Client: What chemical problem does this site on holo-[acyl-carrier-protein] synthase from Lactobacillales pose for a nanobody?

Consultant: Its largely helical surface mixes greasy side chains with charged ones, so a binder must cover the former without stranding the latter. The structures and outcomes here are all computed predictions about the interface, not measurements.

Client: Here is the target: MILGHGVDVQSITAVAKVVERQARFPATILTTAEMALYDRKRGKHQNEFLTGRFSAKEAFSKAIGTGMSQGLGWHDLEIVTGESGEPVFVKYPNQEEIRVHVSISHSADTVFTSVILEREDER

And the starting nanobody: QVQLVESGGGSVQAGGSLRLSCAASGNTSYILAMGWFRQGPGKEREGVASIRWVNGRTYYTDSVKGRFTISQDNAKNTIYLQMNSLKPEDTAMYFCAGADDLSLNPLSPSKYEYWGRGTQVTVSS

Predicted starting complex, target first:
């Protein structure tokens, strides 16, 4: 059963300008583990990575809803890179009850993200 | 080093409208979000509406959805709160706030570091 769906669209240039003004902005959004991945990227790939994670966490917030997002922080959500390069949420609320699916795509200056929350089956 | 100045408060009959303005000055280039908070008699300060400057996304507490609209003018570093269909329970001191950090919950006051002195809104029945 699908519990929620959130999408987000974000400009890479807009996020890059925020980083230029506030060097601490990546650490505001990214967990320590995500920051390690971010630091290994260079140039435009850093901006694409950060924009993707920011947008995915925004999409997660939309999917779970305002009542459930109270008290939820950026660092309560964590996304790693899977074996095939796909993004995978590994830290989020209610993991016993919810499975999270995420897709991140980009073209030119735009990042598009989709997050689906599904009820976790008993197994 | 950021100063926030509210204006537009006052007294109005129930069902009426008011428009609040908040001008930001000083070192405003680091602001990531601005918002309106209110504190009624004997109550804690609560988030009313906020806007994120990076993407223009707006957020509202449930009790004001459909009645209040937050907007911004980036060229003037100013936000507005249009308050329609006002009710006596909207009576409060309204504060403008700015943040150079983002919370995932945009109506939480904890990440807002800059605060105006407030403007009183009084709605009589």
């Amino acid at each position: 059963m699908i519990l929620g769906h959130g999408v987000d669209v974000q400009s890479i240039t807009a996020v890059a300008k925020v980083v230029e003004r506030q060097a601490r902005f990546p650490a505001t959004i990214l967990t320590t583990a995500e920051m390690a991945l971010y630091d290994r990227k260079r140039g435009k790939h850093q901006n694409e990575f950060l924009t993707g994670r920011f947008s995915a966490k925004e999409a997660f917030s939309k999917a779970i809803g305002t009542g459930m997002s109270q008290g939820l922080g950026w660092h309560d959500l964590e996304i790693v890179t899977g074996e095939s390069g796909e993004p995978v949420f590994v830290k989020y609320p209610n993991q016993e009850e919810i499975r999270v699916h995420v897709s991140i795509s980009h073209s030119a200056d735009t990042v598009f993200t989709s997050v689906i929350l599904e009820r976790e089956d008993e197994r | 080093q950021v100063q926030l100045v509210e204006s537009g408060g006052g007294s109005v009959q129930a069902g009426g409208s008011l428009r609040l303005s908040c001008a930001a000055s000083g070192n405003t280039s680091y602001i990531l979000a601005m918002g309106w908070f209110r504190q009624g008699p004997g109550k804690e300060r609560e988030g009313v509406a906020s806007i994120r400057w990076v993407n223009g996304r707006t957020y509202y507490t449930d009790s004001v959805k459909g009645r209040f609209t937050i907007s911004q003018d980036n060229a003037k570093n100013t936000i507005y709160l249009q308050m329609n269909s006002l009710k006596p329970e909207d009576t409060a001191m309204y504060f403008c706030a700015g943040a150079d950090d983002l919370s995932l919950n945009p109506l939480s006051p904890s990440k807002y570091e800059y605060w105006g002195r407030g403007t009183q809104v009084t709605v009589s029945s």

Consultant: Numbering is sequential along each chain, with no antibody scheme. Swapped residues are always the binder's, and their contacts are the target's. Each design is built on, and compared with, the best so far: the template.

Client: Asn105 in CDR3 only grazes Ser69 and Gln70. Does Asn105 to Asp reduce predicted binding?

Consultant: No, it holds, and the template stays. Asp also brushes Gly71 and Leu72, while binder Tyr30 stops packing on Gln22. Such light contact probably offers a charge little.

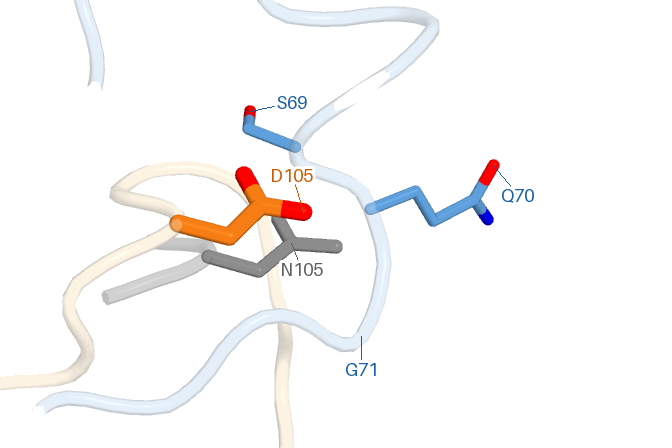
Asn105 to Asp beside Ser69, Gln70 and Gly71, with the old side chain gray, the new one orange and target residues blue. Dashes in these pictures mark polar contacts in a single prediction; the description keeps to bonds found in a majority of the models.

Client: In CDR1, Ser29 and Tyr30 make backbone hydrogen bonds to Arg21 and Gln22, respectively. In CDR3, Leu102 packs against the target's Phe54 and Trp74. Are Ser29 to Tyr, Tyr30 to Leu and Leu102 to Arg together an upgrade?

Consultant: No, a large predicted downgrade, with no reliable binding geometry. Putting a charge into an aromatic patch may be costly, but the three swaps can't be separated.

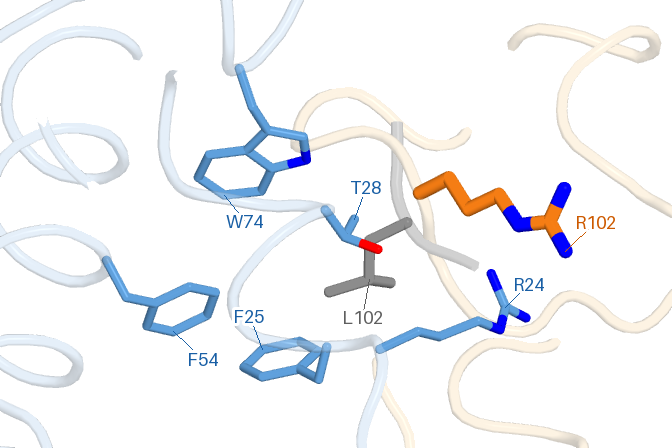
Leu102 to Arg, overlaid on the earlier pose, near the target's Phe25, Phe54 and Trp74.

Client: After Leu102 to Val alone, at that same patch, how well does it bind?

Consultant: Probably less well, and its placement is uncertain. Valine is greasy too, but shorter, so I infer that reaching the rings matters.

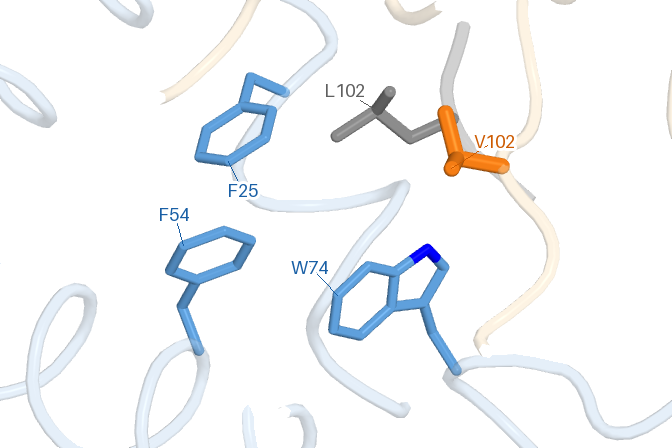
Leu102 to Val near the target's Phe25, Phe54 and Trp74.

Client: Val54 in CDR2 packs on the target's Val18 and Phe54. Asp101 in CDR3 skims Thr28, and Asn105 skims Ser69 and Gln70. What's your verdict on Val54 to Phe, Asp101 to Glu and Asn105 to Ile?

Consultant: Favourable; predicted binding rises, and this becomes the template. Phe keeps valine's partners, Glu lightly touches Arg24 and Thr28, and Ile packs against Ser69. More nonpolar coverage may help, though no swap can claim the credit alone.

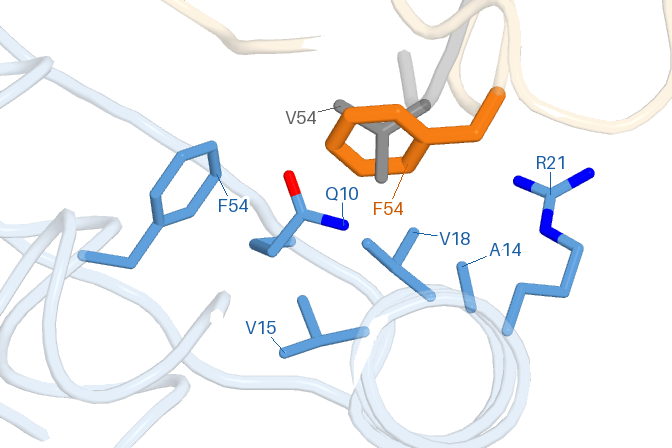
Binder Val54 to Phe near the target's Val18, Arg21 and Phe54.

Client: Leu104 in CDR3 now nestles among Lys57, Ser61, Leu72, Gly73, Trp74 and Leu77. Does Leu104 to Arg give better affinity?

Consultant: No, far poorer predicted affinity, and no dependable pose emerges. This pocket probably can't accommodate a long, charged side chain, especially beside Lys57.

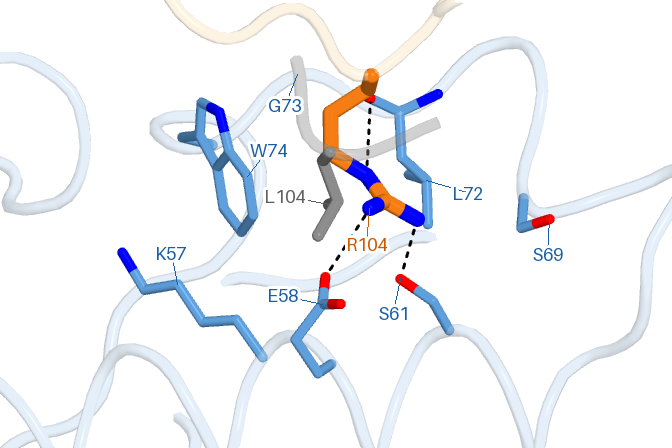
Leu104 to Arg near Lys57, Glu58, Ser61 and Trp74.

Client: Does Leu104 to Tyr, in the same pocket, reduce binding?

Consultant: Yes, sharply in the prediction, again without a settled position. A rigid ring tipped with a hydroxyl may fit badly where branched leucine sits.

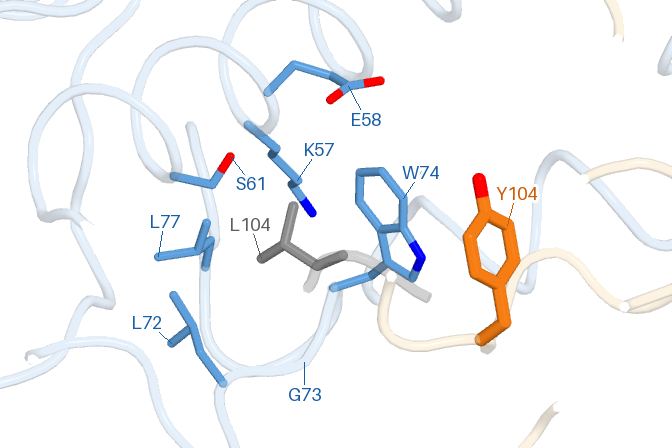
Leu104 to Tyr, superimposed on the earlier pose, near Lys57, Ser61, Leu72 and Trp74.

Client: Tyr30 and CDR3's Asp100 both hydrogen-bond to Gln22 through the backbone. Is Tyr30 to Gln, Asp100 to Tyr and the pocket's Leu104 to Ser an upgrade?

Consultant: No, a steep predicted downgrade. Both backbone bonds survive, and Gln adds another to Gln22. Ser hydrogen-bonds with Ser61 and Leu72 but packs only on Gly73 and Trp74. Polar bonds may not repay an underfilled pocket, though the other swaps could contribute.

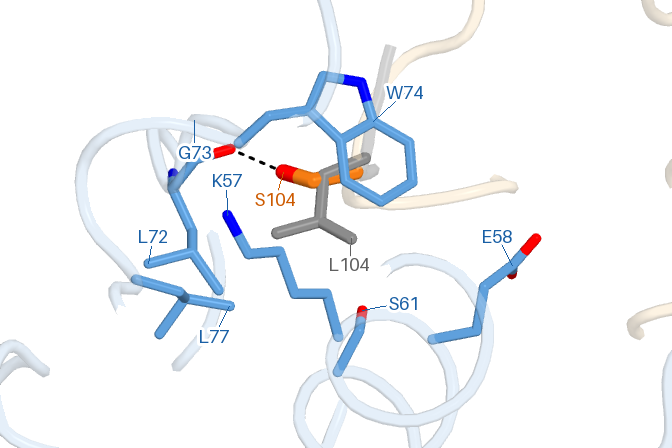
Leu104 to Ser near Ser61, Leu72, Gly73 and Trp74.

Client: And with only Leu104 to Trp in that pocket, how well does it bind?

Consultant: Probably less well. Trp retains leucine's partners and hydrogen-bonds to Glu58, and binder Ile105 gains packing on Gln70. However, binder Tyr59 loses its own bond to Glu58, so the bulk may be accommodated at a neighbour's expense.

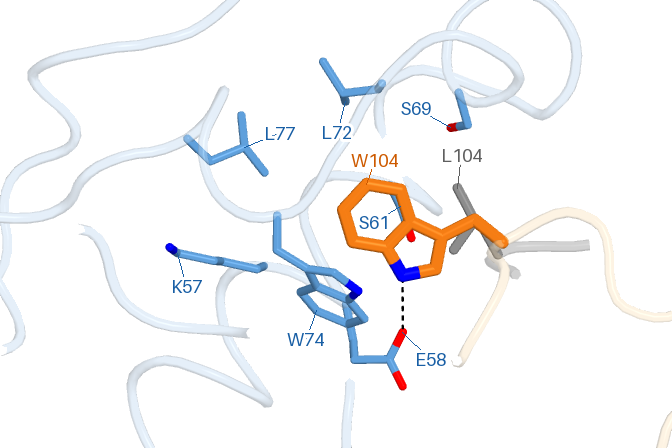
Leu104 to Trp, with the old binder overlaid on the new pose, near Lys57, Glu58 and Trp74.

Client: Leu32 in CDR1 rests on Val18, Gln22 and Phe25, binder Phe54 on the target's Val18 and Phe54, and Ile105 on Ser69. Your verdict on Leu32 to Asp, Phe54 to Thr and Ile105 to Leu?

Consultant: Strongly unfavourable; predicted binding falls and the arrangement is unresolved. Two polar replacements facing the greasy surface around Val18 are plausible causes, but neither is isolated.

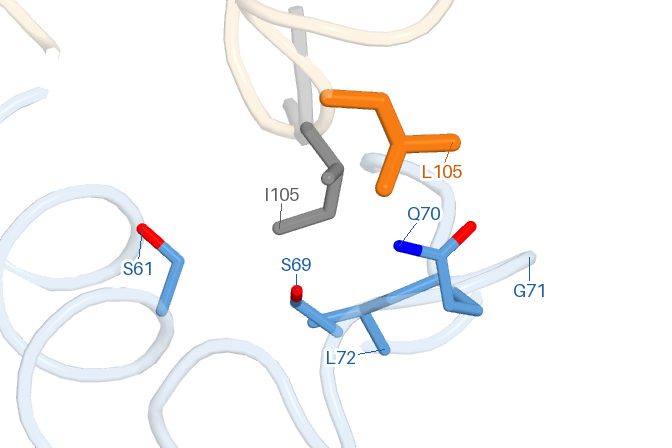
Ile105 to Leu near Ser69, Gln70 and Leu72.

Client: Asp100 bonds to Gln22, Leu102 now packs on the target's Phe25 and Phe54, and Leu104 fills its pocket. Do Asp100 to Tyr, Leu102 to Phe and Leu104 to Val improve affinity?

Consultant: No, predicted affinity is much poorer, with no trustworthy pose. Enlarging one leucine's side chain and shrinking the other's may spoil the fit despite preserving greasiness; Tyr's share is unknown.

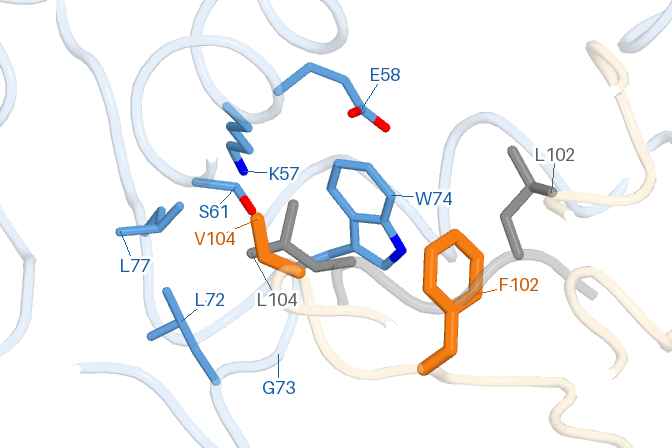
Leu104 to Val and Leu102 to Phe, with Lys57, Ser61, Leu72 and Trp74 drawn.

Client: Ser29 has its backbone bond to Arg21. Does Ser29 to Tyr alone reduce binding?

Consultant: No, it increases predicted binding and joins the template. Packing on Arg21 replaces the bond, plausibly because a ring lies well against arginine's long chain and flat charged tip. The earlier triple containing this swap therefore probably suffered from its other changes.

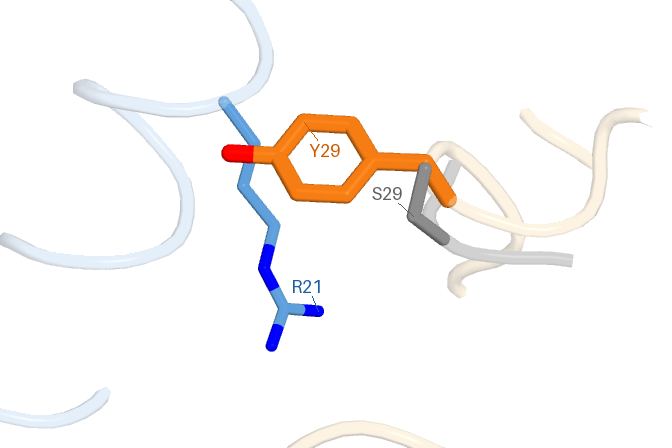
Ser29 to Tyr beside Arg21.

Client: Gly56 in CDR2 has no lasting contact, Asp100 bonds to Gln22, and Leu104 occupies the pocket. Is Gly56 to Asp, Asp100 to Leu and Leu104 to Met an upgrade?

Consultant: No, a predicted downgrade. Asp56 finds no steady partner, Leu100 keeps the backbone bond, and Met keeps the pocket contacts except Ser61. Unbranched methionine may fit less snugly, or losing glycine may strain CDR2.

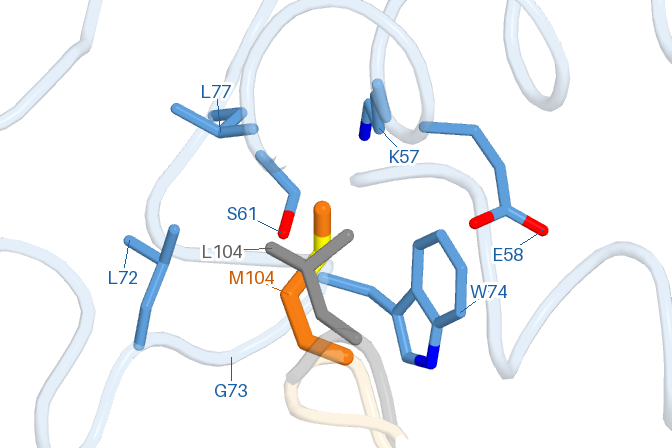
Leu104 to Met near Lys57, Ser61, Leu72 and Trp74.

Client: Take Asp100 to Leu, at that Gln22 contact, with Tyr112 to Phe, a CDR3 position lacking any regular contact. How well does that bind?

Consultant: Probably better, and both swaps enter the template. Leu keeps the backbone bond and Phe remains off the target, so the contacts don't explain the gain. It does suggest that Leu100 wasn't the previous design's problem.

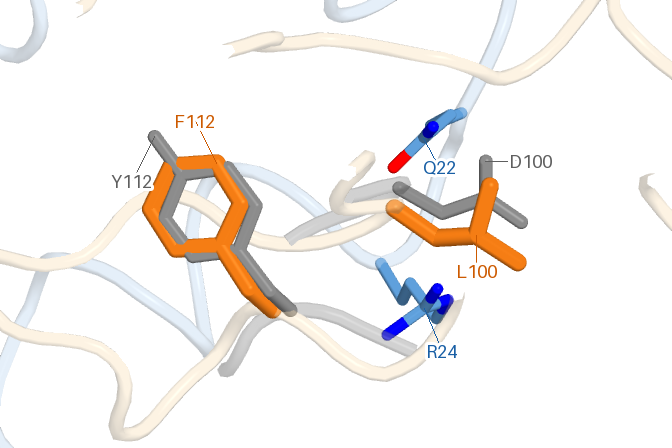
Asp100 to Leu and Tyr112 to Phe, with Gln22 and Arg24 drawn.

Client: Tyr29 lies against Arg21, Leu104 is in its pocket, and CDR3's Ser108 has no persistent contact. Your verdict on Tyr29 to Leu, Leu104 to Met and Ser108 to Lys?

Consultant: Very unfavourable; predicted binding drops. Leu29 hardly reaches Arg21, Met again misses Ser61, and Lys finds no stable partner. Binder Leu102 loses its packing on Trp74, and Ile105 trades Ser69 for Gly71. Several weakened contacts probably add up.

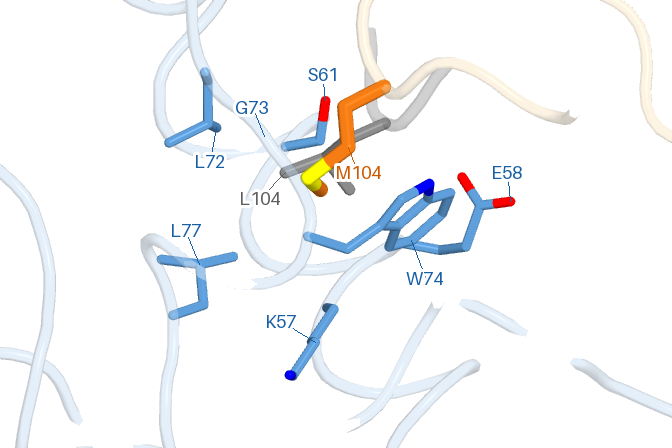
Leu104 to Met amid Ser61, Leu72, Gly73 and Trp74.

Client: Leu32 and binder Phe54 still flank Val18, and Ile105 now packs on Ser69 and Leu72. Do Leu32 to Met, Phe54 to Ala and Ile105 to Tyr give better affinity?

Consultant: No, far poorer predicted affinity, with no convincing placement. Alanine's loss of the ring could leave a gap, though Met or Tyr may also misfit.

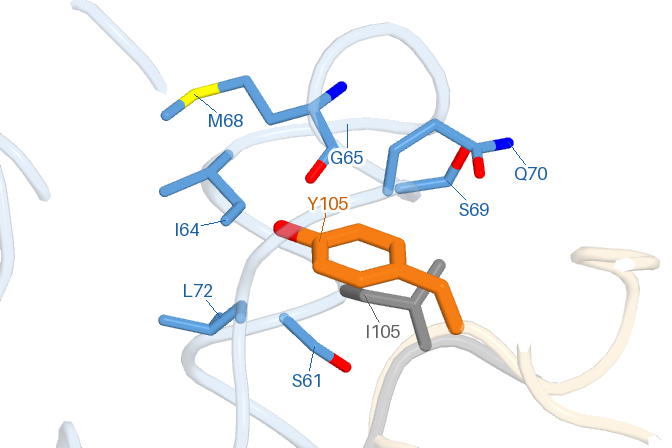
Ile105 to Tyr near Ser61, Ser69, Gln70 and Leu72.

Client: Which design is best overall?

Consultant: The one carrying Tyr29, Phe54, Leu100, Glu101, Ile105 and Phe112. It is predicted to bind far better than the start, with moderate confidence in its interface.

Its sequence is: QVQLVESGGGSVQAGGSLRLSCAASGNTYYILAMGWFRQGPGKEREGVASIRWFNGRTYYTDSVKGRFTISQDNAKNTIYLQMNSLKPEDTAMYFCAGALELSLIPLSPSKFEYWGRGTQVTVSS

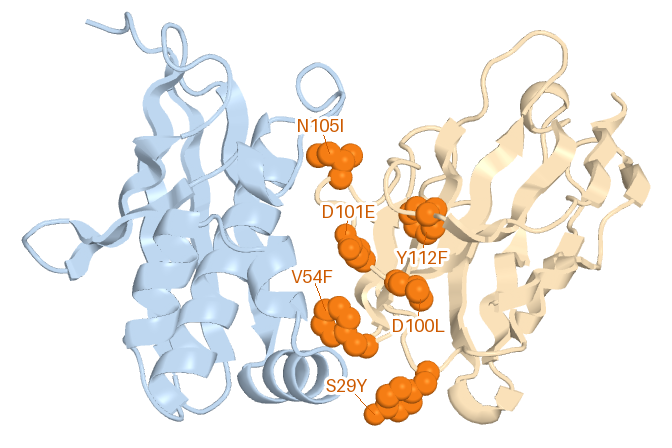
The final complex, with the target pale blue, the binder pale orange and side chains changed from the start as orange spheres.

Client: So what does this target want?

Consultant: The predictions favour well-fitted nonpolar side chains, above all leucine at binder position 104, in the pocket by Leu72 and Trp74, and at 102, against the aromatic patch. They also favour tyrosine at 29 against Arg21. Leu32 and binder Phe54 covering Val18, and Ile105 on Ser69 and Leu72, look useful, though that evidence comes from combined swaps.

Around this core, the model has binder Arg52 and Tyr59 engaging Glu58, Arg57 pairing with Asp8, and Glu101 with Arg24; none was tested alone. Positions 30 and 100 hold Gln22 through the backbone, so 100 needs no acid. The predictions argue against shortening Leu102, putting a charge or a large ring at 104, or trading that pocket's packing for hydrogen bonds.